Antibody variants against a bacterial peptidase C-terminal domain protein

The surface this antibody covered was a patch of beta strands, bordered by loops, a short piece of helix and the chain's C-terminus. It belonged to a peptidase C-terminal archaeal/bacterial domain-containing protein from Bacteroidota.

Target sequence: MKKAIYSIFVVGLFFLLSGTANGQCNPEQFTDACIPKLASGFNFLKSYKIDGQGGAKNKVEYSYVFTKGTQYMINVCATGESTDGIVVSLFDSNRNQVASSKLNGQYISAIAYPCNTTGIYYIQYTFDNSAQFCGGSALGFKR

Starting Fv, numbered sequentially along VH and along VL: VH: QVQLVQSGAEVKKPGASVKVSCKASGYTFFSSYIHWVRQAPGQGLEWMGYIDPGRGDTKYNEKFKGKATMTSDTSASTAYMELSSLRSDDTAVYYCARDIGWSGVLAYWGQGTTVTVSS VL: DIVMTQSPSTLSASVGDRVTITCKASQSIGTKLAWYQQKPGKAPKLLISDLMPRLSGVPSRFSGSGSGTEFTLTISSLQPDDFATYFCQQYYSESLTFGQGTKLEIK

In silico complex, binder last:
Amino acid sequence: MKKAIYSIFVVGLFFLLSGTANGQCNPEQFTDACIPKLASGFNFLKSYKIDGQGGAKNKVEYSYVFTKGTQYMINVCATGESTDGIVVSLFDSNRNQVASSKLNGQYISAIAYPCNTTGIYYIQYTFDNSAQFCGGSALGFKR
Amino acid sequence: QVQLVQSGAEVKKPGASVKVSCKASGYTFFSSYIHWVRQAPGQGLEWMGYIDPGRGDTKYNEKFKGKATMTSDTSASTAYMELSSLRSDDTAVYYCARDIGWSGVLAYWGQGTTVTVSS
Amino acid sequence: DIVMTQSPSTLSASVGDRVTITCKASQSIGTKLAWYQQKPGKAPKLLISDLMPRLSGVPSRFSGSGSGTEFTLTISSLQPDDFATYFCQQYYSESLTFGQGTKLEIK
């Protein structure tokens, strides 16, 4: 009788562990975690969900209007403390890249951009040989 | 590759001035402060202040106000720190460092400039 | 100014040991703390910060933890290359401050 109860608990525990392995992204924890990680003096503007759908998407993109004379920061947060492979890139209205969180093979968790031209900018998240497809991001500004 | 190359060692007498340069090269994707950090012989690291090369804004550690003057030349991608009225206790290694996104996280460091002040 | 206090000032350990260095802030700094390694005659090297948890080329055996006023740097299995002085630094304020340093020596 005691062995049967133990076997049920072992099976139940195993199913709980297996049930957490799906690729479903819950990015709210990462967007919330990213807001306080903006550098000192940056005021929060907006957060962005980064959902690569377990690798089915090769990019996630948003747009925002940046104002000349304003300094912007965009960070990335993901599972654990590693953001390796998740790249944020910033493009101006002509689709020219003006900033990236990957440069010469190094990943960093943020970009900073001193805006010299008011206009629409495209904030693009890509997955570069990444094991991570779920994250969050915060956009902040400093005058 | 981001690099900060500083000017060479200086030997000065008390009362003189010295101007240390810090030439930046490499990535243009980061906007950052250039910080100056002092390390006296056998001692720890001491933050002196920063300059924003894009705006010319500076912030100084109160200890070094009046002692240090930080400037930059954007066309030469070079930051400068001048120390005035040198004394023997100004003998130290002086580093420039570039932070990430004006954050104060000092990701890139120059090789250091030794300033020796002796009679 | 935010005072950063490291302990111990000197730490002796053997290759393969787990090593922990502690840094205490005089006020809450959230998670805005960075760790640096410095070898004799060389510039400091950034190891870990909240903004950049680990740079390319920093071994995975280095990890940081803590928030508020107490922070730790852990080296999970000490290697010969890890002999150095380690500094913590807060970046919560625009006026940066460093801990006094921890010298890590091999037994």

Every verdict on binding, like every structure, came from prediction rather than measurement. At the start, VH Trp102 lay against target Phe42, Gln71, Ala112, Tyr113 and Pro114, while VL Asp50 and VL Glu94 formed salt bridges with target Lys37 and Lys142, respectively. Each trial was built on, and compared with, the best design so far, called the template.

In trial 1, VH Gly101Ala ranked lower than the template. The glycine had only grazed target Phe42, Met73 and Ala112. The variant could not be placed reliably, so the cost of the added methyl group went unexplained.

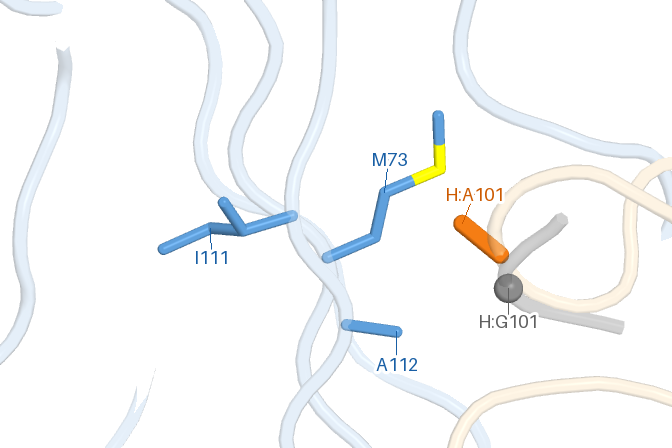
VH Gly101Ala beside target Met73, Ile111 and Ala112, with the old side chain gray, the new one orange and the target's residues blue. Here and below, any dashes link polar atoms that lie close in one sampled model; a bond that most other predictions lack is treated as absent in the text.

Trial 2, VH Arg55Asn, was predicted to be strongly deleterious. The arginine had hydrogen-bonded to the backbone of target Gly69 and rested on target Gln71. No dependable pose emerged, but asparagine, shorter and uncharged, may have lacked the reach to replace it.

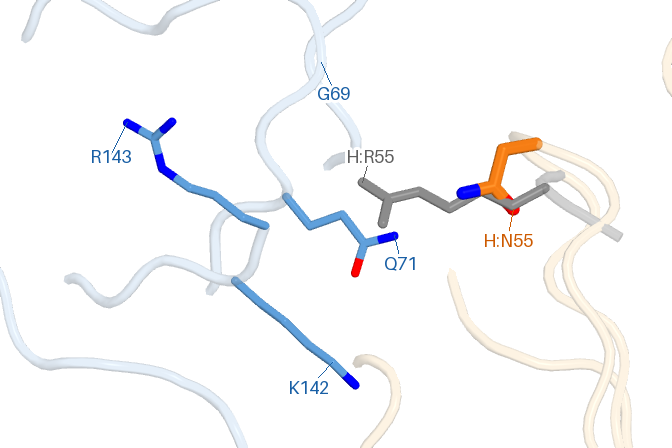
VH Arg55Asn with target Gly69, Gln71, Lys142 and Arg143.

Trial 3 combined VH Gly54Phe + VH Arg55Asn + VL Met52Ile and ranked far lower. The glycine had made no steady contact, and the methionine had leaned on target Ile108. The new arrangement was uncertain, although losing the arginine, already costly alone, could have been enough.

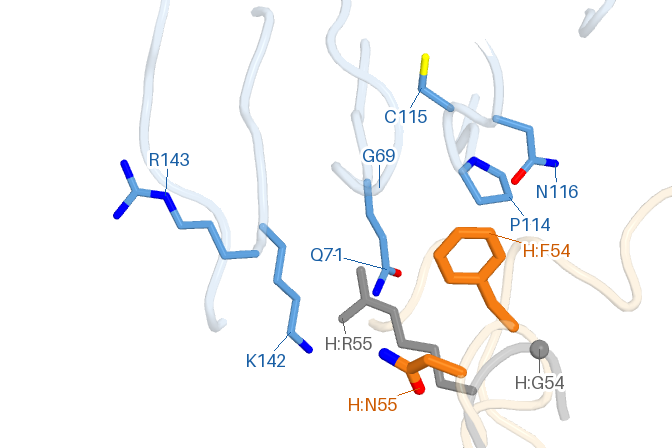
VH Arg55Asn and VH Gly54Phe near target Gly69, Gln71, Pro114 and Arg143.

With VH Phe29Tyr, trial 4 was expected to give a weaker binder. The phenylalanine had sat against target Leu103. A hydroxyl may have suited that nonpolar contact poorly, but there was no trustworthy pose to check.

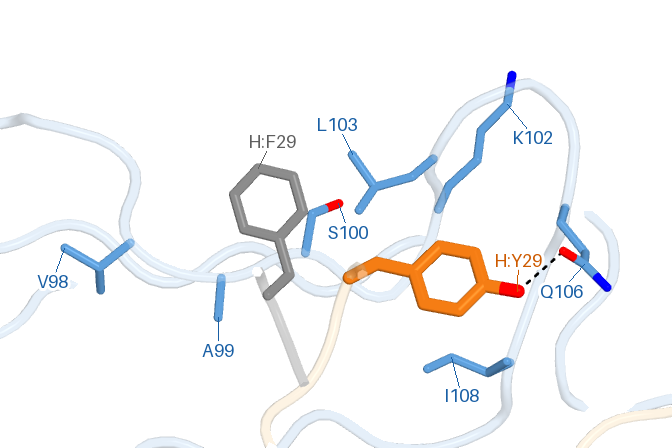
VH Phe29Tyr near target Lys102, Leu103, Gln106 and Ile108.

Trial 5, VH Tyr27Leu + VH Ser31Tyr + VL Lys32Val, was much less likely to bind, by the model. The original VH residues had contacted target Leu103 and Pro114, respectively, and the lysine had hydrogen-bonded to the backbone of target Pro36 and Leu38. A valine side chain cannot donate such bonds, but without a settled pose the blame could not be divided.

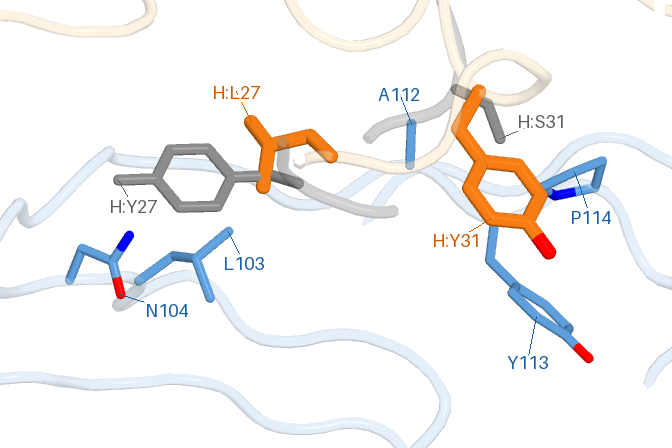
VH Ser31Tyr and VH Tyr27Leu, laid onto the earlier design's pose, with target Leu103, Tyr113 and Pro114.

Trial 6 combined VH Gly54Phe + VH Gly101Ala + VL Met52Ile and was predicted to be beneficial, so all three entered the template. Where glycine had offered no steady contact, VH Phe54 covered target Gly69, Gln71 and Pro114. VH Ala101 pressed on target Ala112, while VL Ile52 only brushed target Gln106 through Ser109.

Elsewhere, VL Arg54 gained a salt bridge with target Asp84 and a backbone hydrogen bond to target Gln106. VH Tyr27 left target Leu103, VH Ser31 left target Pro114, and VH Arg55 lost its bond to target Gly69. The new aromatic packing was a plausible contributor, but no substitution could take sole credit. Each had appeared in a lower-ranked variant, so context seemed to matter.

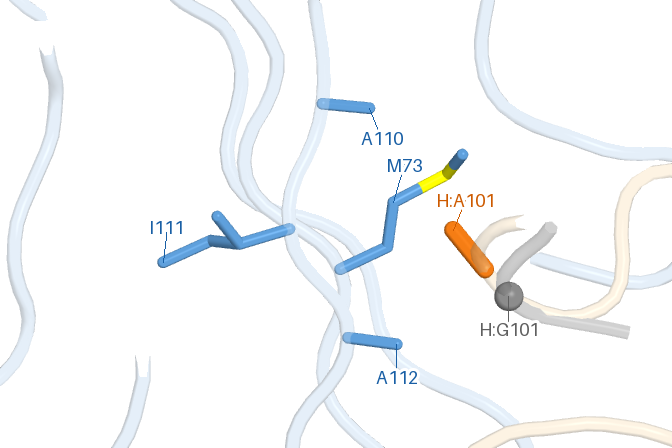
VH Gly101Ala with target Met73, Ala110, Ile111 and Ala112.

In trial 7, VH Phe30Thr was predicted to boost binding greatly, and it was carried into the template. The phenylalanine had by then been resting on target Pro114. Threonine scarcely met that proline, and neighbouring VH Ser31 regained its contact there, while VL Arg54 lost its packing against target Asp84. Perhaps removing a bulky ring eased crowding around a proline that VH Phe54 and VH Trp102 also covered.

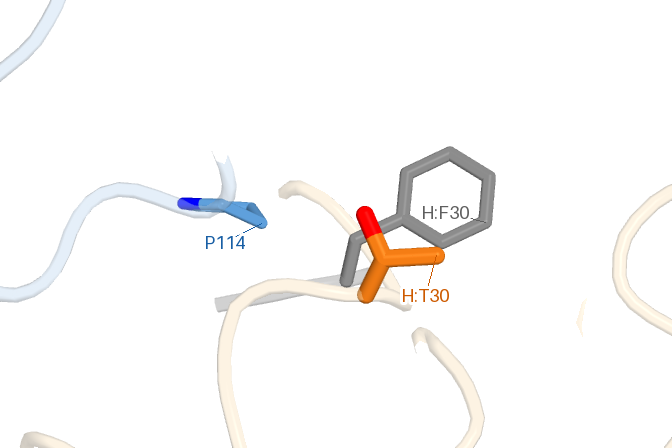
VH Phe30Thr beside target Pro114.

Trial 8, VH Phe54Met, ranked far lower. Methionine reached the same target residues, Gly69, Gln71 and Pro114, and VH Ala101 gained packing against target Ala112, so the contacts did not explain the drop. A flat, rigid ring may have fitted this surface better than a flexible chain.

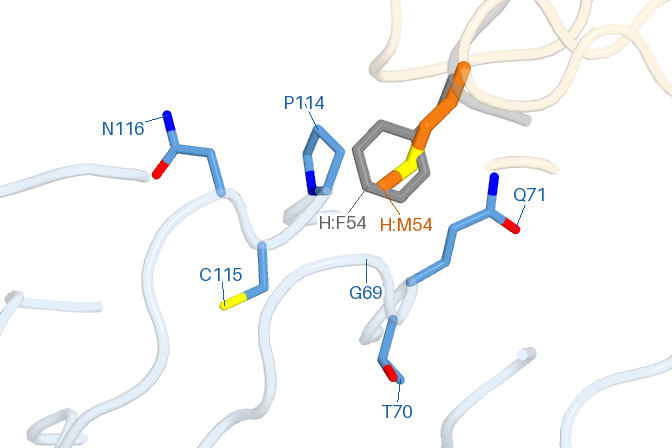
VH Phe54Met with target Gly69, Gln71 and Pro114.

VH Thr30Leu + VH Phe54Leu + VH Arg55Tyr, in trial 9, was expected to be a much weaker binder. VH Leu30 skimmed target Pro114 as threonine had, but VH Leu54 kept only target Gln71 from the ring's footprint. The tyrosine stayed against target Gln71 and Arg143, bonding to the backbone of target Gly69 instead of Arg143. VH Asp52 and VH Asp57 gained salt bridges with target Arg143, while VL Glu94 let go of target Ser40. Reduced coverage at VH position 54 was one possible cause.

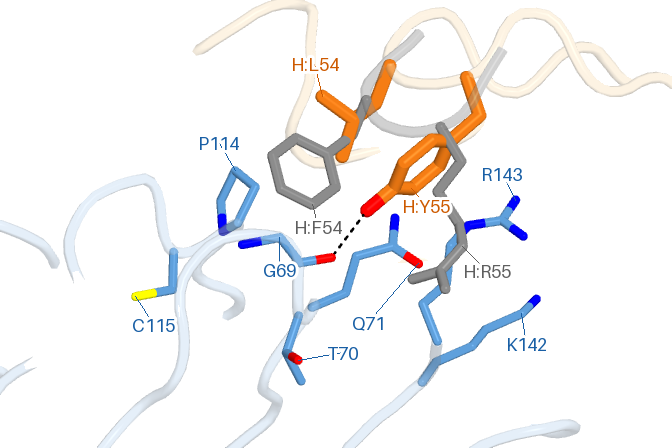
VH Arg55Tyr and VH Phe54Leu with target Gly69, Gln71, Pro114 and Arg143.

Trial 10, VL Asp50Arg, was predicted to diminish binding. The aspartate had paired with target Lys37, whereas arginine formed a salt bridge with target Glu81, and VL Ile52 lost its packing against target Gln106. The new charge pair apparently did not repay what was given up.

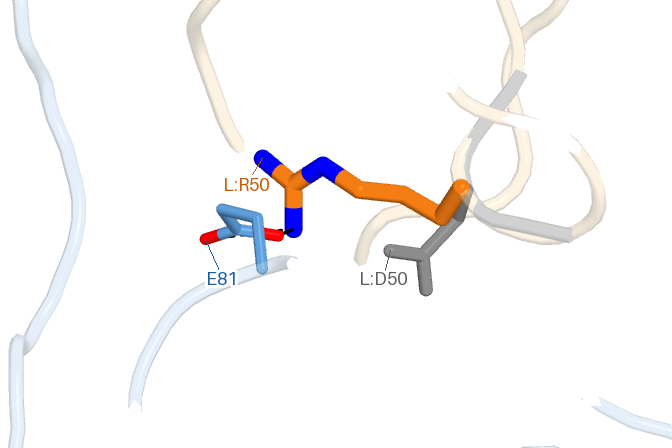
VL Asp50Arg beside target Glu81, with the old binder laid onto the new pose.

In trial 11, VH Asp52Tyr + VH Phe54Leu + VH Ser103Arg ranked far below the template. The aspartate had hydrogen-bonded to target Gln71, which the phenylalanine also covered, and the serine had lightly touched target Ala39. The variant had no reliable placement, so disruption around target Gln71 remained a guess.

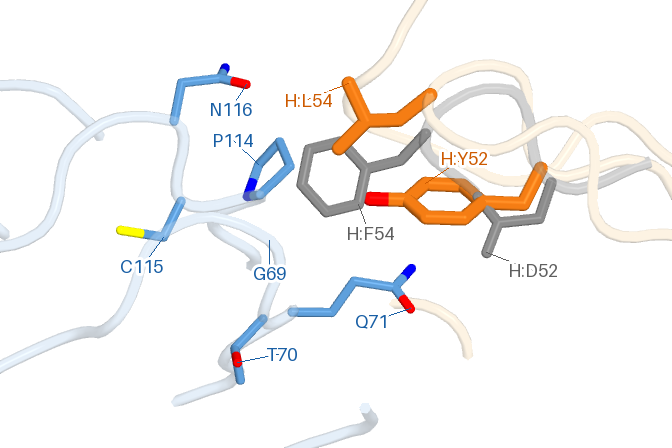
VH Phe54Leu and VH Asp52Tyr, laid onto the earlier design's pose, with target Gly69, Gln71 and Pro114.

VH Phe54Arg, in trial 12, left the antibody far less likely to bind, by the model. Its pose was unresolved, but a flexible, charged side chain was presumably a poor replacement for a ring lying across target Gly69, Gln71 and Pro114.

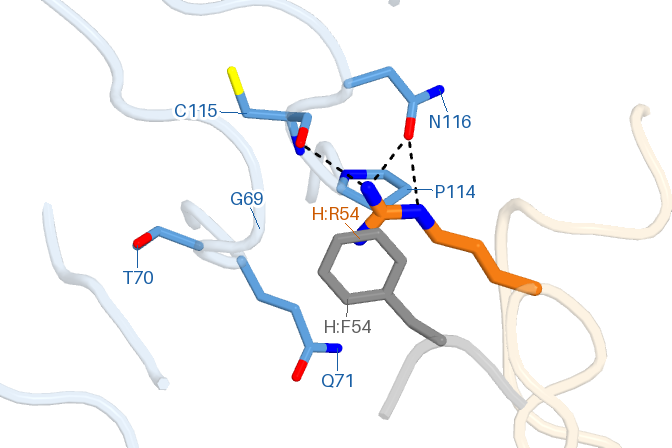
VH Phe54Arg near target Gly69, Gln71, Pro114 and Asn116.

Trial 13, VH Thr30Asn + VH Asp52Glu + VL Ser56Leu, was predicted to be deleterious. The asparagine found no steady partner, and the longer glutamate lost aspartate's hydrogen bond to target Gln71. The leucine retained serine's backbone bond to target Gln106 and added packing there and on target Gly105. VH Tyr50 and VL Pro53 picked up target Lys142 and Ser82, respectively, but VH Phe54 came away from target Gly69 and Gln71. Those losses around target Gln71 may have outweighed the gains.

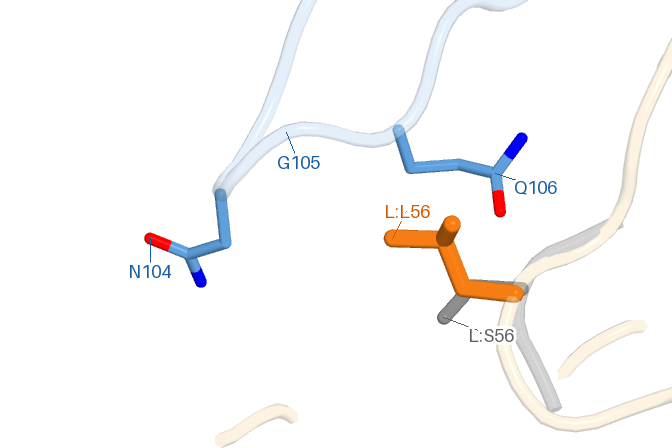
VL Ser56Leu with target Asn104, Gly105 and Gln106.

Trial 14 brought together VH Thr28Arg + VH Arg55Ser + VH Trp102Leu and ranked lower. VH Arg28 just reached target Tyr113 and Asn116, where threonine had made no steady contact. The serine gave up target Gln71 and Arg143, and the leucine held target Phe42, Gln71 and Ala112 but missed Tyr113 and Pro114. VH Ser31 also left that proline. Added packing by VH Ala101 and VL Leu51 around target Ala110 seemed insufficient to offset the smaller side chains.

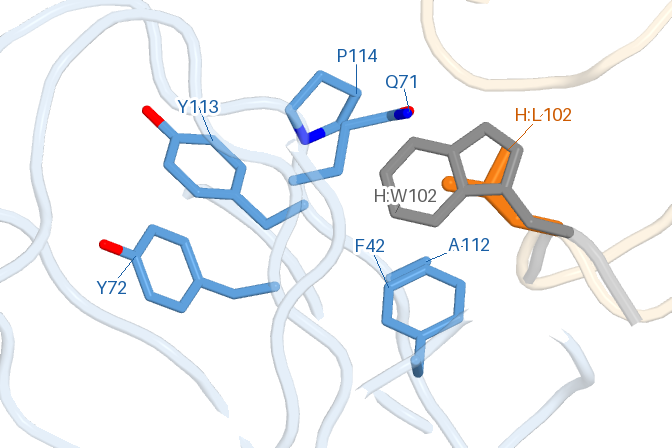
VH Trp102Leu with target Phe42, Gln71, Ala112, Tyr113 and Pro114.

In trial 15, VH Phe54Thr was predicted to diminish binding sharply. No convincing pose was obtained, but a short, branched threonine probably could not span target Gly69, Gln71 and Pro114 as the ring had.

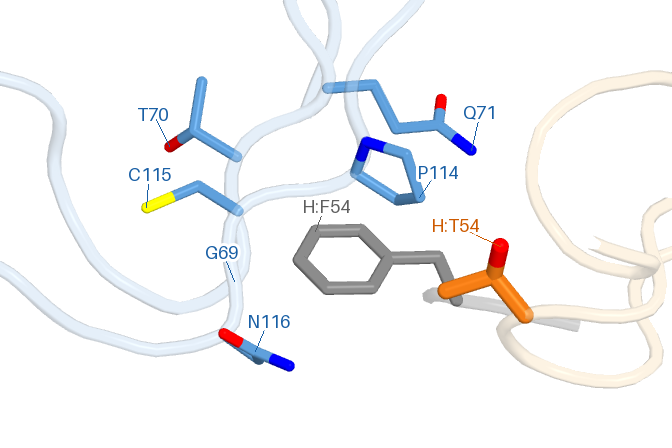
VH Phe54Thr beside target Gly69, Thr70, Gln71 and Pro114.

Trial 16, VH Arg55Tyr + VL Thr31Ile + VL Glu94Arg, was expected to give a far weaker binder. The tyrosine kept arginine's packing but bonded to the backbone of target Gly69 and Lys142, and the isoleucine firmed up a glancing contact with target Lys37. VL Arg94 lost glutamate's hold on target Ser40 and put a positive charge beside target Lys142, its former salt-bridge partner. That lysine gained contacts with VH Tyr33 and VH Asp52, while VH Trp102 slipped off target Tyr113. Charge repulsion was a likely contributor, though it was never tested alone.

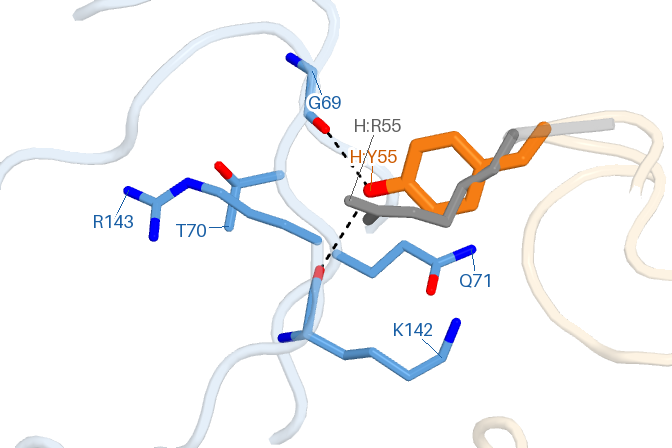
VH Arg55Tyr with target Gly69, Gln71, Lys142 and Arg143.

The best design overall was that of trial 7, carrying VH Phe30Thr + VH Gly54Phe + VH Gly101Ala + VL Met52Ile. It ranked far higher than the start, and its interface was predicted with confidence.

Final design: VH: QVQLVQSGAEVKKPGASVKVSCKASGYTFTSSYIHWVRQAPGQGLEWMGYIDPFRGDTKYNEKFKGKATMTSDTSASTAYMELSSLRSDDTAVYYCARDIAWSGVLAYWGQGTTVTVSS VL: DIVMTQSPSTLSASVGDRVTITCKASQSIGTKLAWYQQKPGKAPKLLISDLIPRLSGVPSRFSGSGSGTEFTLTISSLQPDDFATYFCQQYYSESLTFGQGTKLEIK

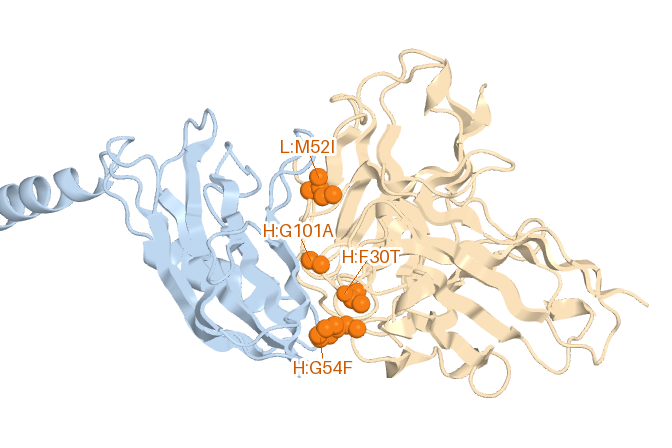
The whole final complex, with the target pale blue, the binder pale orange and the side chains that differ from the start as orange spheres.

The predictions favored aromatic coverage of target Gln71 and Pro114, supplied by VH Phe54 and VH Trp102, with a small threonine nearby at VH position 30. Around that core they favored VH Asp52 bonding to target Gln71, the long VH Arg55 reaching target Arg143, VL Lys32 bonding to the target backbone, and acidic VL Asp50 and VL Glu94 facing target Lys37 and Lys142. Support for VH Asp52, VH Trp102, VL Lys32 and VL Glu94 came only from contacts and combined substitutions, and VH Ala101 and VL Ile52 were favored only alongside VH Phe54 and VH Arg55.

By the same predictions, the things to avoid were flexible, small or charged replacements for VH Phe54, a shortened VH Arg55, tyrosine at VH position 29, phenylalanine at VH position 30, and positive charges in place of the VL acids that met the target's lysines.